Binder edits against a GreA/GreB family elongation factor

The target is a GreA/GreB family elongation factor from Methylobacteriaceae.

Target sequence: MDGVPSLPPITISNYDFDRLVVYGLTAYMHGDRNVVFLFSELERATVCPAMELPDQVVSANCRVIYRIDDEPCLRAHMLVHPCDLISPDDEISAGSPLGIALLGLKVGDRMPFCDTQTGGRHVVAVEGVGLRFVEDAPKTTRAFLKH

Starting minibinder: MSRRRRRRDFSDRTELKYVLMRIFFIMMEFPDDPEILERIEELLNERYDKVTDPDLRDAIQILLEFIDRLRQ

Folding the sequences together gives this model.
Amino acid sequence: MDGVPSLPPITISNYDFDRLVVYGLTAYMHGDRNVVFLFSELERATVCPAMELPDQVVSANCRVIYRIDDEPCLRAHMLVHPCDLISPDDEISAGSPLGIALLGLKVGDRMPFCDTQTGGRHVVAVEGVGLRFVEDAPKTTRAFLKH
Amino acid sequence: MSRRRRRRDFSDRTELKYVLMRIFFIMMEFPDDPEILERIEELLNERYDKVTDPDLRDAIQILLEFIDRLRQ
């Protein structure tokens, strides 16, 4: 029997987890097919306090540098919660197939996903994670600072 | 040091939301089983009476509406 490679482990902040569970229940009632993938990821995740999330782990409110299908070009977008999406050209919803696949990965991880609109199978590879904004942090913008 | 109960803000809320997500998967696995749906409904109503967090109350109500749809 061929061994199926296990998916990379993921770590999700408790803030992201809590918001995405409520979002997912609501989205499922409105016919969103992505919720099964979202909840499968949330169920397998290690959940930690937001202040303890490692810097190299993708979360909402961080910029992600990534590749699709080992293509030579890099892509860079801000991962946002679905309710916070403003600019689709610059942001990826954490409720979209790509956003769900990225969430909780660390730099160097590869994650398969399926584009539910086209049925296409893809692999995303995380190349970098920018600083993140923590919602309960002081009202300074710290999402893009590095020390 | 003292064994205080964990603060009930984030950790308890996360655990309950995880349980609600598991209930969702059970309902999808057994959507036509009236005994399972009745037991889930009873558990959700009991929990609703104890929960004050509006987001958790909303999540429970969504699941209760889901049970009603499965029974249609």
């Amino acid at each position: 029997m061929d061994g199926v490679p296990s998916l990379p482990p993921i770590t999700i902040s408790n803030y992201d987890f809590d918001r995405l569970v409520v979002y997912g229940l609501t989205a499922y009632m409105h016919g969103d097919r992505n919720v099964v993938f979202l909840f499968s990821e949330l169920e397998r995740a290690t959940v930690c306090p937001a202040m303890e999330l490692p810097d190299q782990v993708v979360s909402a409110n961080c910029r992600v540098i990534y590749r699709i299908d080992d293509e030579p070009c890099l892509r860079a977008h801000m991962l946002v919660h679905p309710c916070d999406l403003i600019s689709p050209d610059d942001e990826i919803s954490a409720g979209s197939p790509l956003g769900i696949a990225l969430l909780g990965l660390k730099v160097g991880d590869r994650m398969p996903f399926c584009d539910t609109q086209t049925g296409g199978r893809h692999v995303v590879a995380v190349e970098g994670v920018g600083l993140r904004f923590v919602e309960d942090a002081p009202k300074t913008t710290r999402a893009f600072l590095k020390h | 040091m003292s064994r205080r109960r964990r603060r009930r803000d984030f950790s308890d809320r996360t655990e309950l939301k995880y349980v609600l997500m598991r209930i969702f998967f059970i309902m999808m696995e057994f959507p036509d089983d009236p005994e399972i749906l009745e037991r889930i409904e009873e558990l959700l109503n009991e929990r609703y009476d104890k929960v004050t967090d509006p987001d958790l109350r909303d999540a429970i109500q969504i699941l209760l509406e889901f049970i009603d749809r499965l029974r249609q």

All structures and binding effects described here are computed, and none has been measured.

The first variant carries F24Y, in helix 1 of the binder, where Phe24 rests against the target's Leu25, Tyr28 and Phe39. The substitution sharply reduces predicted affinity. No reliable bound arrangement emerges, possibly because the added hydroxyl finds neither room nor a partner in this hydrophobic patch. The starting design remains the template, the best design so far and the base for further edits.

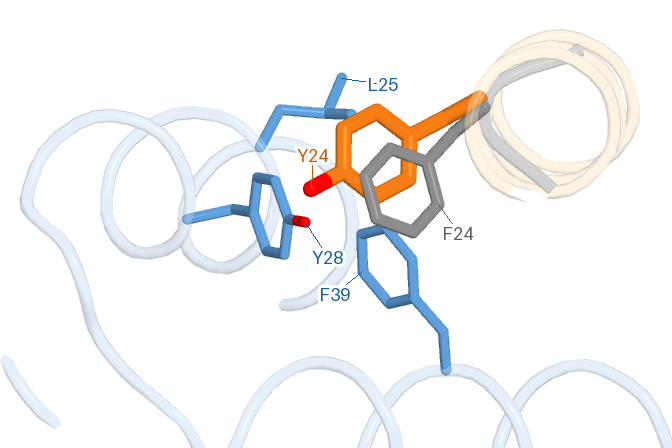
F24Y, overlaid on the earlier pose beside target Leu25, Tyr28 and Phe39, with the old side chain gray, the new one orange and target residues blue. Dashes in these pictures mark polar contacts in a single prediction; some don't hold up in repeat predictions, and the text doesn't count them.

R69Q, in helix 3, replaces an arginine that lies against target Met29 and hydrogen-bonds to its backbone. The edit leaves predicted binding about where it was and is not kept. Gln69 only grazes Met29, so the hydrogen bond seems to contribute little.

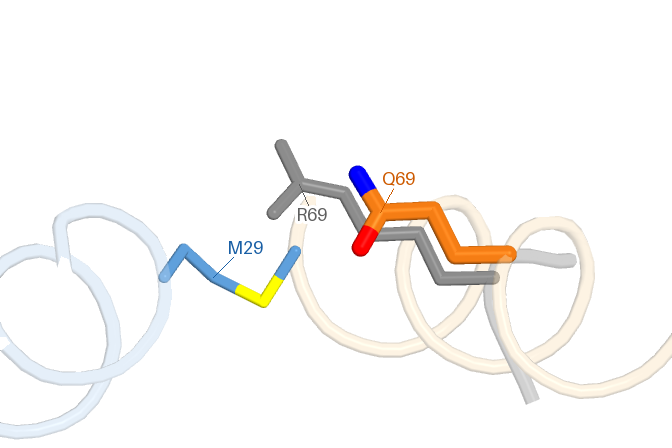
R69Q beside target Met29.

F25M changes a helix 1 residue that contacts target Phe39. In predicted binding, the variant has the advantage and becomes the template. The binder shifts, and Met25 lies against target Glu43, which the binder's Tyr18 no longer touches. A flexible hydrophobic chain may fit here more easily than a rigid ring.

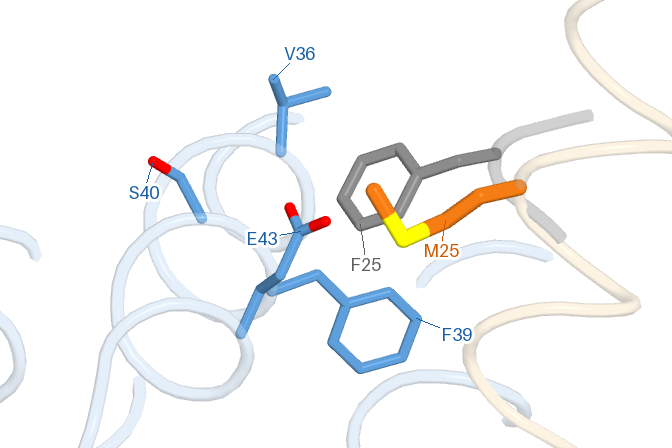
F25M with target Val36, Phe39, Ser40 and Glu43.

F24V shrinks the binder side chain that meets target Leu25, Tyr28 and Phe39. The predicted outcome is a wash, and Phe24 stays. With a shift in pose, valine reaches the same residues. Taken with F24Y, this suggests that the site needs a nonpolar group but not necessarily a ring.

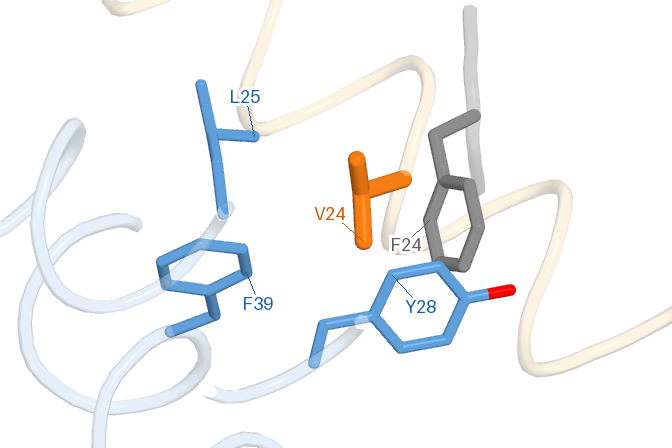
F24V with target Leu25, Tyr28 and Phe39.

L16I and Y18G come together in helix 1, where Leu16 has no lasting target contact and Tyr18 leans on target Phe17. The pair enhances predicted affinity, and both edits are carried forward. Ile16 still makes no lasting contact, Gly18 scarcely reaches Phe17, and the binder's Lys17 loses target Val21. These contacts do not explain the gain, and neither edit can be credited alone.

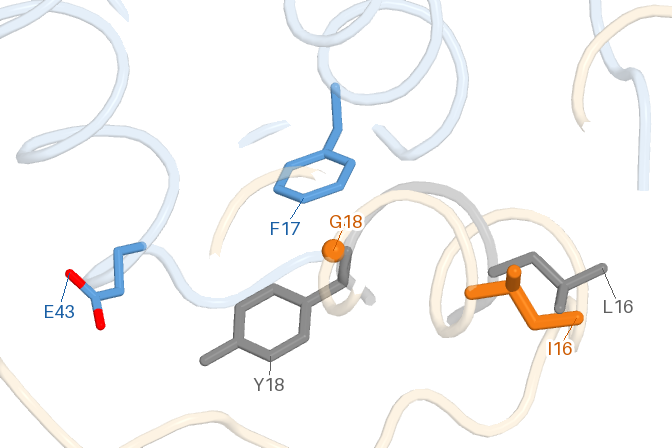
Y18G and L16I, with target Phe17 and Glu43.

F10S alters the loop before helix 1, where Phe10 touches target Asn14 and Pro49. It leaves predicted binding roughly as it was, and the template stands. Ser10 just brushes Asn14, while the binder's Lys17 picks up target Val21 and Val22. Either the ring adds little or those contacts make up for it.

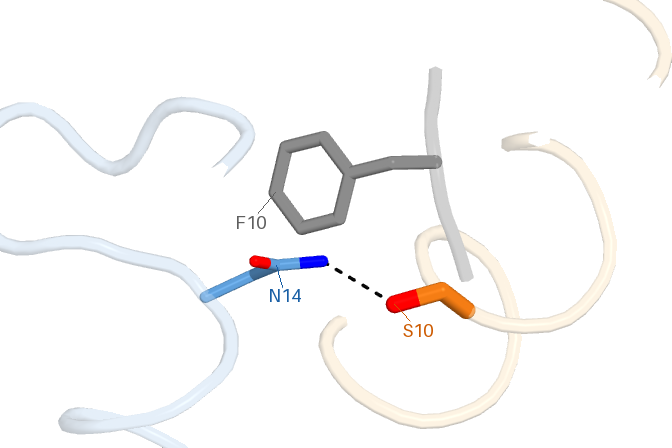
F10S near target Asn14, with the old binder overlaid on the new pose.

The next variant combines T14V and L63H. In helix 1, Thr14 contacts target Phe17 and hydrogen-bonds to Asp18, while in helix 3, Leu63 meets target Leu25. The template wins the predicted comparison by a wide margin, and the variant has no dependable pose. Valine cannot make the threonine's hydrogen bond, and histidine brings polar atoms to a hydrophobic contact. Either change, or both, could be responsible.

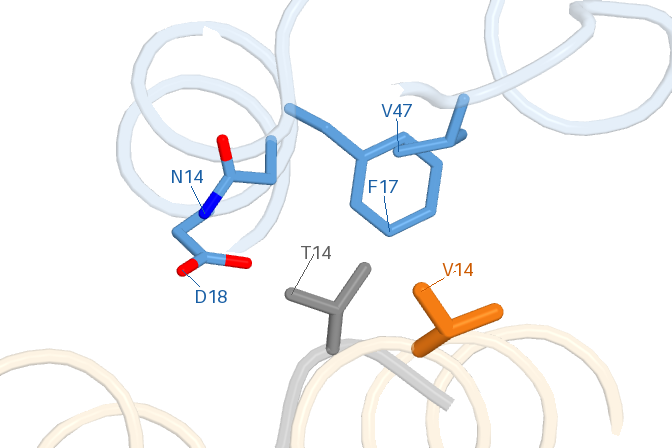
T14V with target Asn14, Phe17, Asp18 and Val47.

F10M and M21R also come as a pair. Phe10 touches target Asn14 and Pro49, and Met21, in helix 1, nestles among target Val21, Phe39, Leu42 and Glu43. The predicted outcome is a heavy loss, and both edits are dropped. The complex cannot be modelled with confidence. Since position 10 tolerates serine, the likelier cause is a charged arginine in a largely nonpolar pocket, though the pairing leaves that unproven.

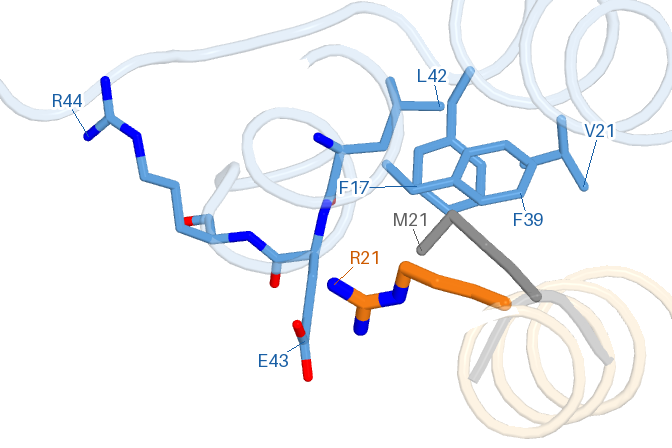
M21R, overlaid on the earlier pose among target Phe17, Val21, Phe39, Leu42, Glu43 and Arg44.

D55Y replaces a helix 3 aspartate that has no consistent contact with the target. The substitution greatly reduces predicted affinity and is discarded. No trustworthy pose results, and lost contacts cannot account for that. The bulky ring may be hard to accommodate, or the negative charge may matter.

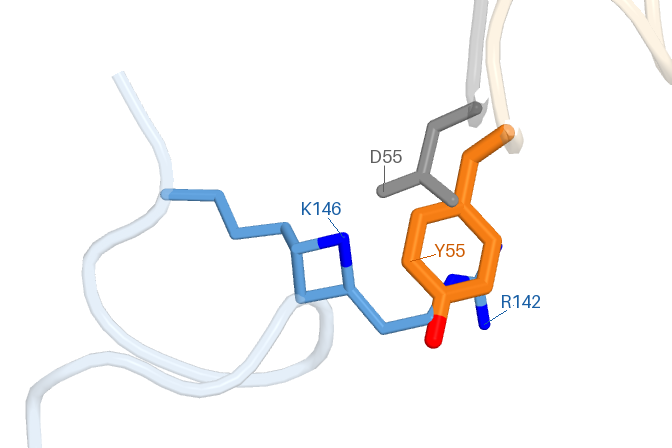
D55Y, overlaid on the earlier pose near target Arg142 and Lys146.

M21Y changes only the methionine seated among target Val21, Phe39, Leu42 and Glu43. The edit cuts predicted binding severely, so Met21 stays. The variant's placement on the target is uncertain. Like arginine, tyrosine is larger than methionine and has a polar tip, which suggests that the pocket prefers a slim, nonpolar chain.

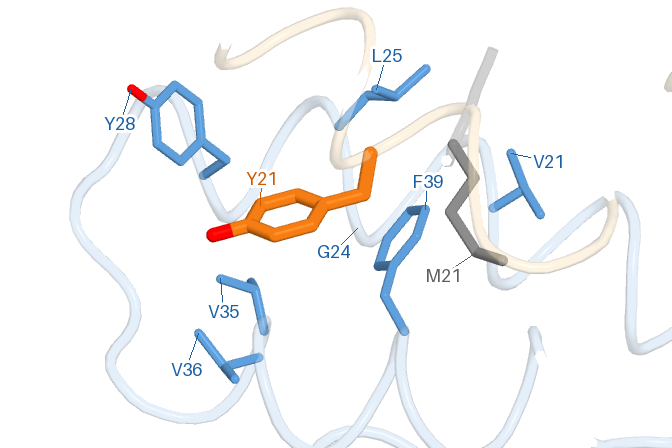
M21Y with target residues including Val21, Leu25, Tyr28 and Phe39.

M25T revisits the binder's Met25, which in the current template contacts both Phe39 and Glu43 of the target. The predicted advantage goes overwhelmingly to the template. The variant yields no convincing complex. Threonine is short, polar and less suited to a helix, and probably cannot cover the surface that methionine or phenylalanine reaches.

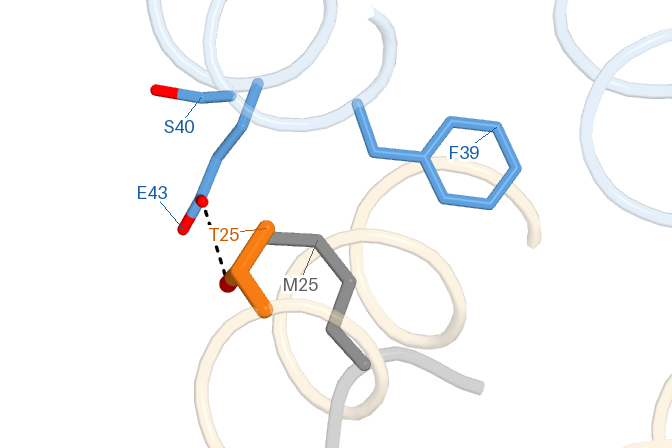
M25T with target Phe39, Ser40 and Glu43.

F10P returns to the loop residue that touches target Asn14 and Pro49. The predicted result is essentially even, and Phe10 is retained. Pro10 keeps the contact with Asn14 but not Pro49. With serine also tolerated, this position appears to be a forgiving edge of the interface.

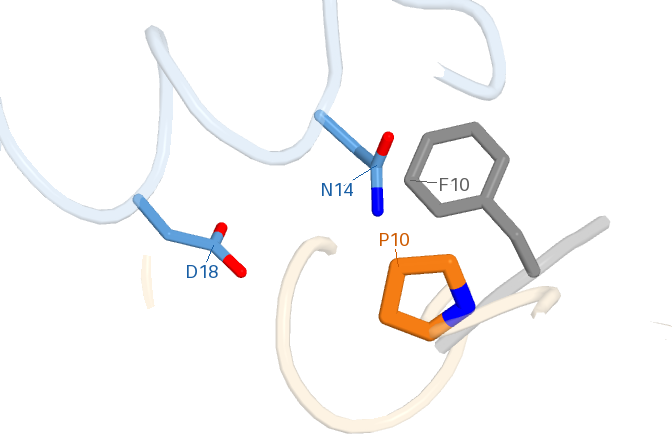
F10P near target Asn14 and Asp18, with the old binder overlaid on the new pose.

M1K changes the binder's first residue, which has no persistent target contact. The substitution is neutral for predicted affinity and is not adopted. Lys1 makes no such contact either, as might be expected of a loose terminus.

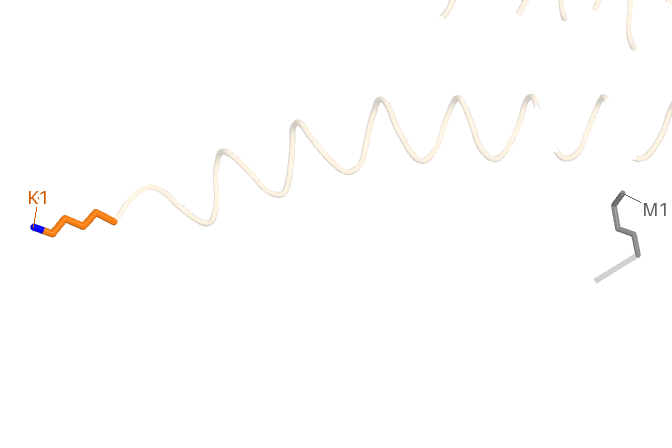
M1K, with the old binder overlaid on the new pose and no target residue near enough to draw.

D55E lengthens by one methylene the helix 3 aspartate that lacks a regular target contact. It boosts predicted binding greatly, and this variant becomes the template. Glu55 now rests on target Val22, and the binder's Phe24 gains target Met29. Given the result with tyrosine, the benefit may lie in extra reach with the charge preserved and little added bulk. Target Arg142 and Lys146 are nearby, but no salt bridge to them is established.

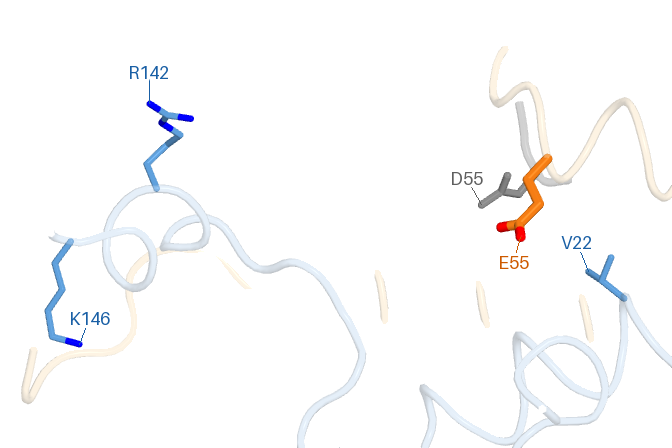
D55E with target Val22, Arg142 and Lys146.

K17R swaps a helix 1 lysine that lies against target Asp18 and Val22. Predicted binding favors the template, which is kept. Arg17 adds target Val21, but the binder's Phe24 loses Met29 and its Leu63 loses Leu25. The broad charged group may unsettle hydrophobic packing elsewhere in the interface.

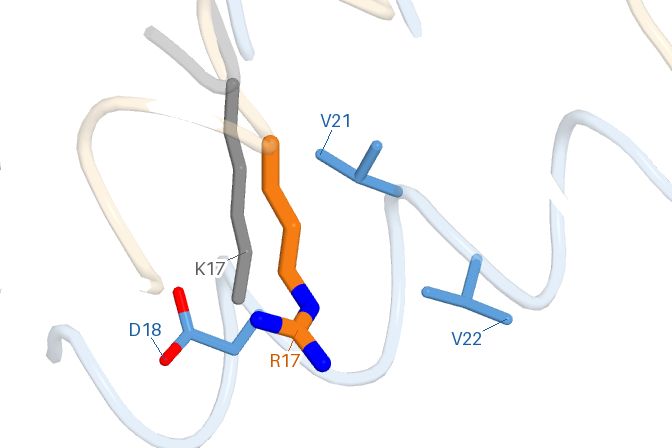
K17R with target Asp18, Val21 and Val22.

M28I edits a helix 1 methionine that touches target Tyr28 and Val36. The predicted outcome is a loss, and Met28 stays. Ile28 holds Tyr28 but misses Val36. Elsewhere, the binder's Phe24 and Glu65 lose target Met29, and its Met25 loses Glu43. The shorter, branched chain probably lacks the reach to keep the binder seated as before.

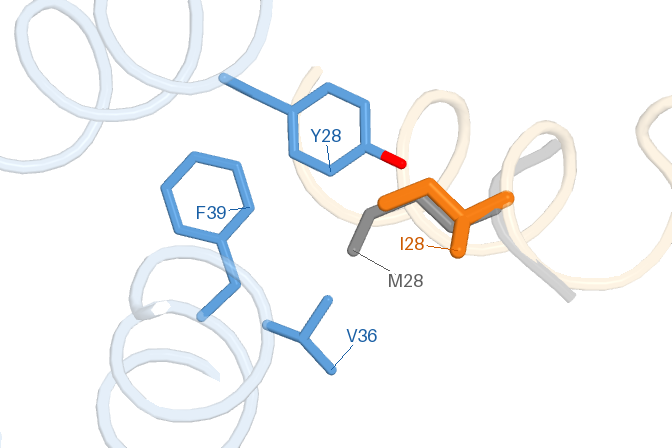
M28I with target Tyr28, Val36 and Phe39.

K17L puts leucine in place of the lysine that meets target Asp18 and Val22. The substitution enhances predicted affinity and is kept. Leu17 contacts Asp18, Val21 and Val22, just as arginine does, so the kind of side chain seems to matter more than which residues it touches. A compact nonpolar group likely suits the valines better than a charged one, even with Asp18 alongside.

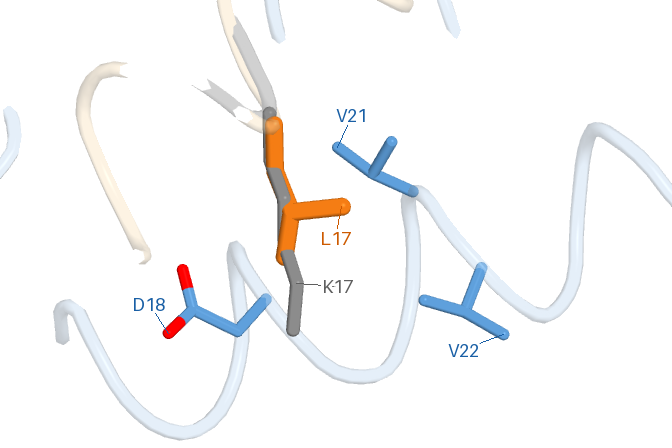
K17L with target Asp18, Val21 and Val22.

This variant is the best overall, carrying L16I, K17L, Y18G, F25M and D55E. Its predicted binding is far better than that of the starting design, and its interface is modelled with confidence.

Final minibinder: MSRRRRRRDFSDRTEILGVLMRIFMIMMEFPDDPEILERIEELLNERYDKVTDPELRDAIQILLEFIDRLRQ

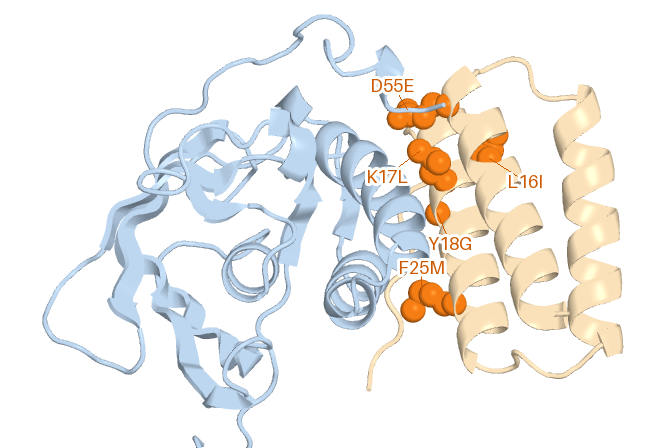
The whole final complex, with the target pale blue, the binder pale orange and side chains that differ from the start as orange spheres.

The predictions favor a binder whose helix 1 lays nonpolar side chains over the target's Val21, Val22, Leu25, Tyr28, Val36, Phe39 and Leu42. That means leucine at binder position 17, long and flexible methionines at 21, 25 and 28, and phenylalanine or valine at 24. On helix 3, they strongly favor glutamate at 55, against target Val22.

Other modelled contacts are worth preserving, though none is tested alone. The binder's Ile62, Leu63 and Phe66 together cover target Leu25, Tyr28 and Met29, while its Arg13 forms a salt bridge and its Thr14 a hydrogen bond with target Asp18. Binder positions 1, 10 and 69 tolerate the single edits tried, and position 18 can do without its ring, at least alongside Ile16.

The predictions argue against tyrosine at binder positions 21, 24 or 55, threonine at 25, isoleucine at 28 and arginine at 17. Arginine at 21, valine at 14 and histidine at 63 are also suspect, although each appears only with another edit.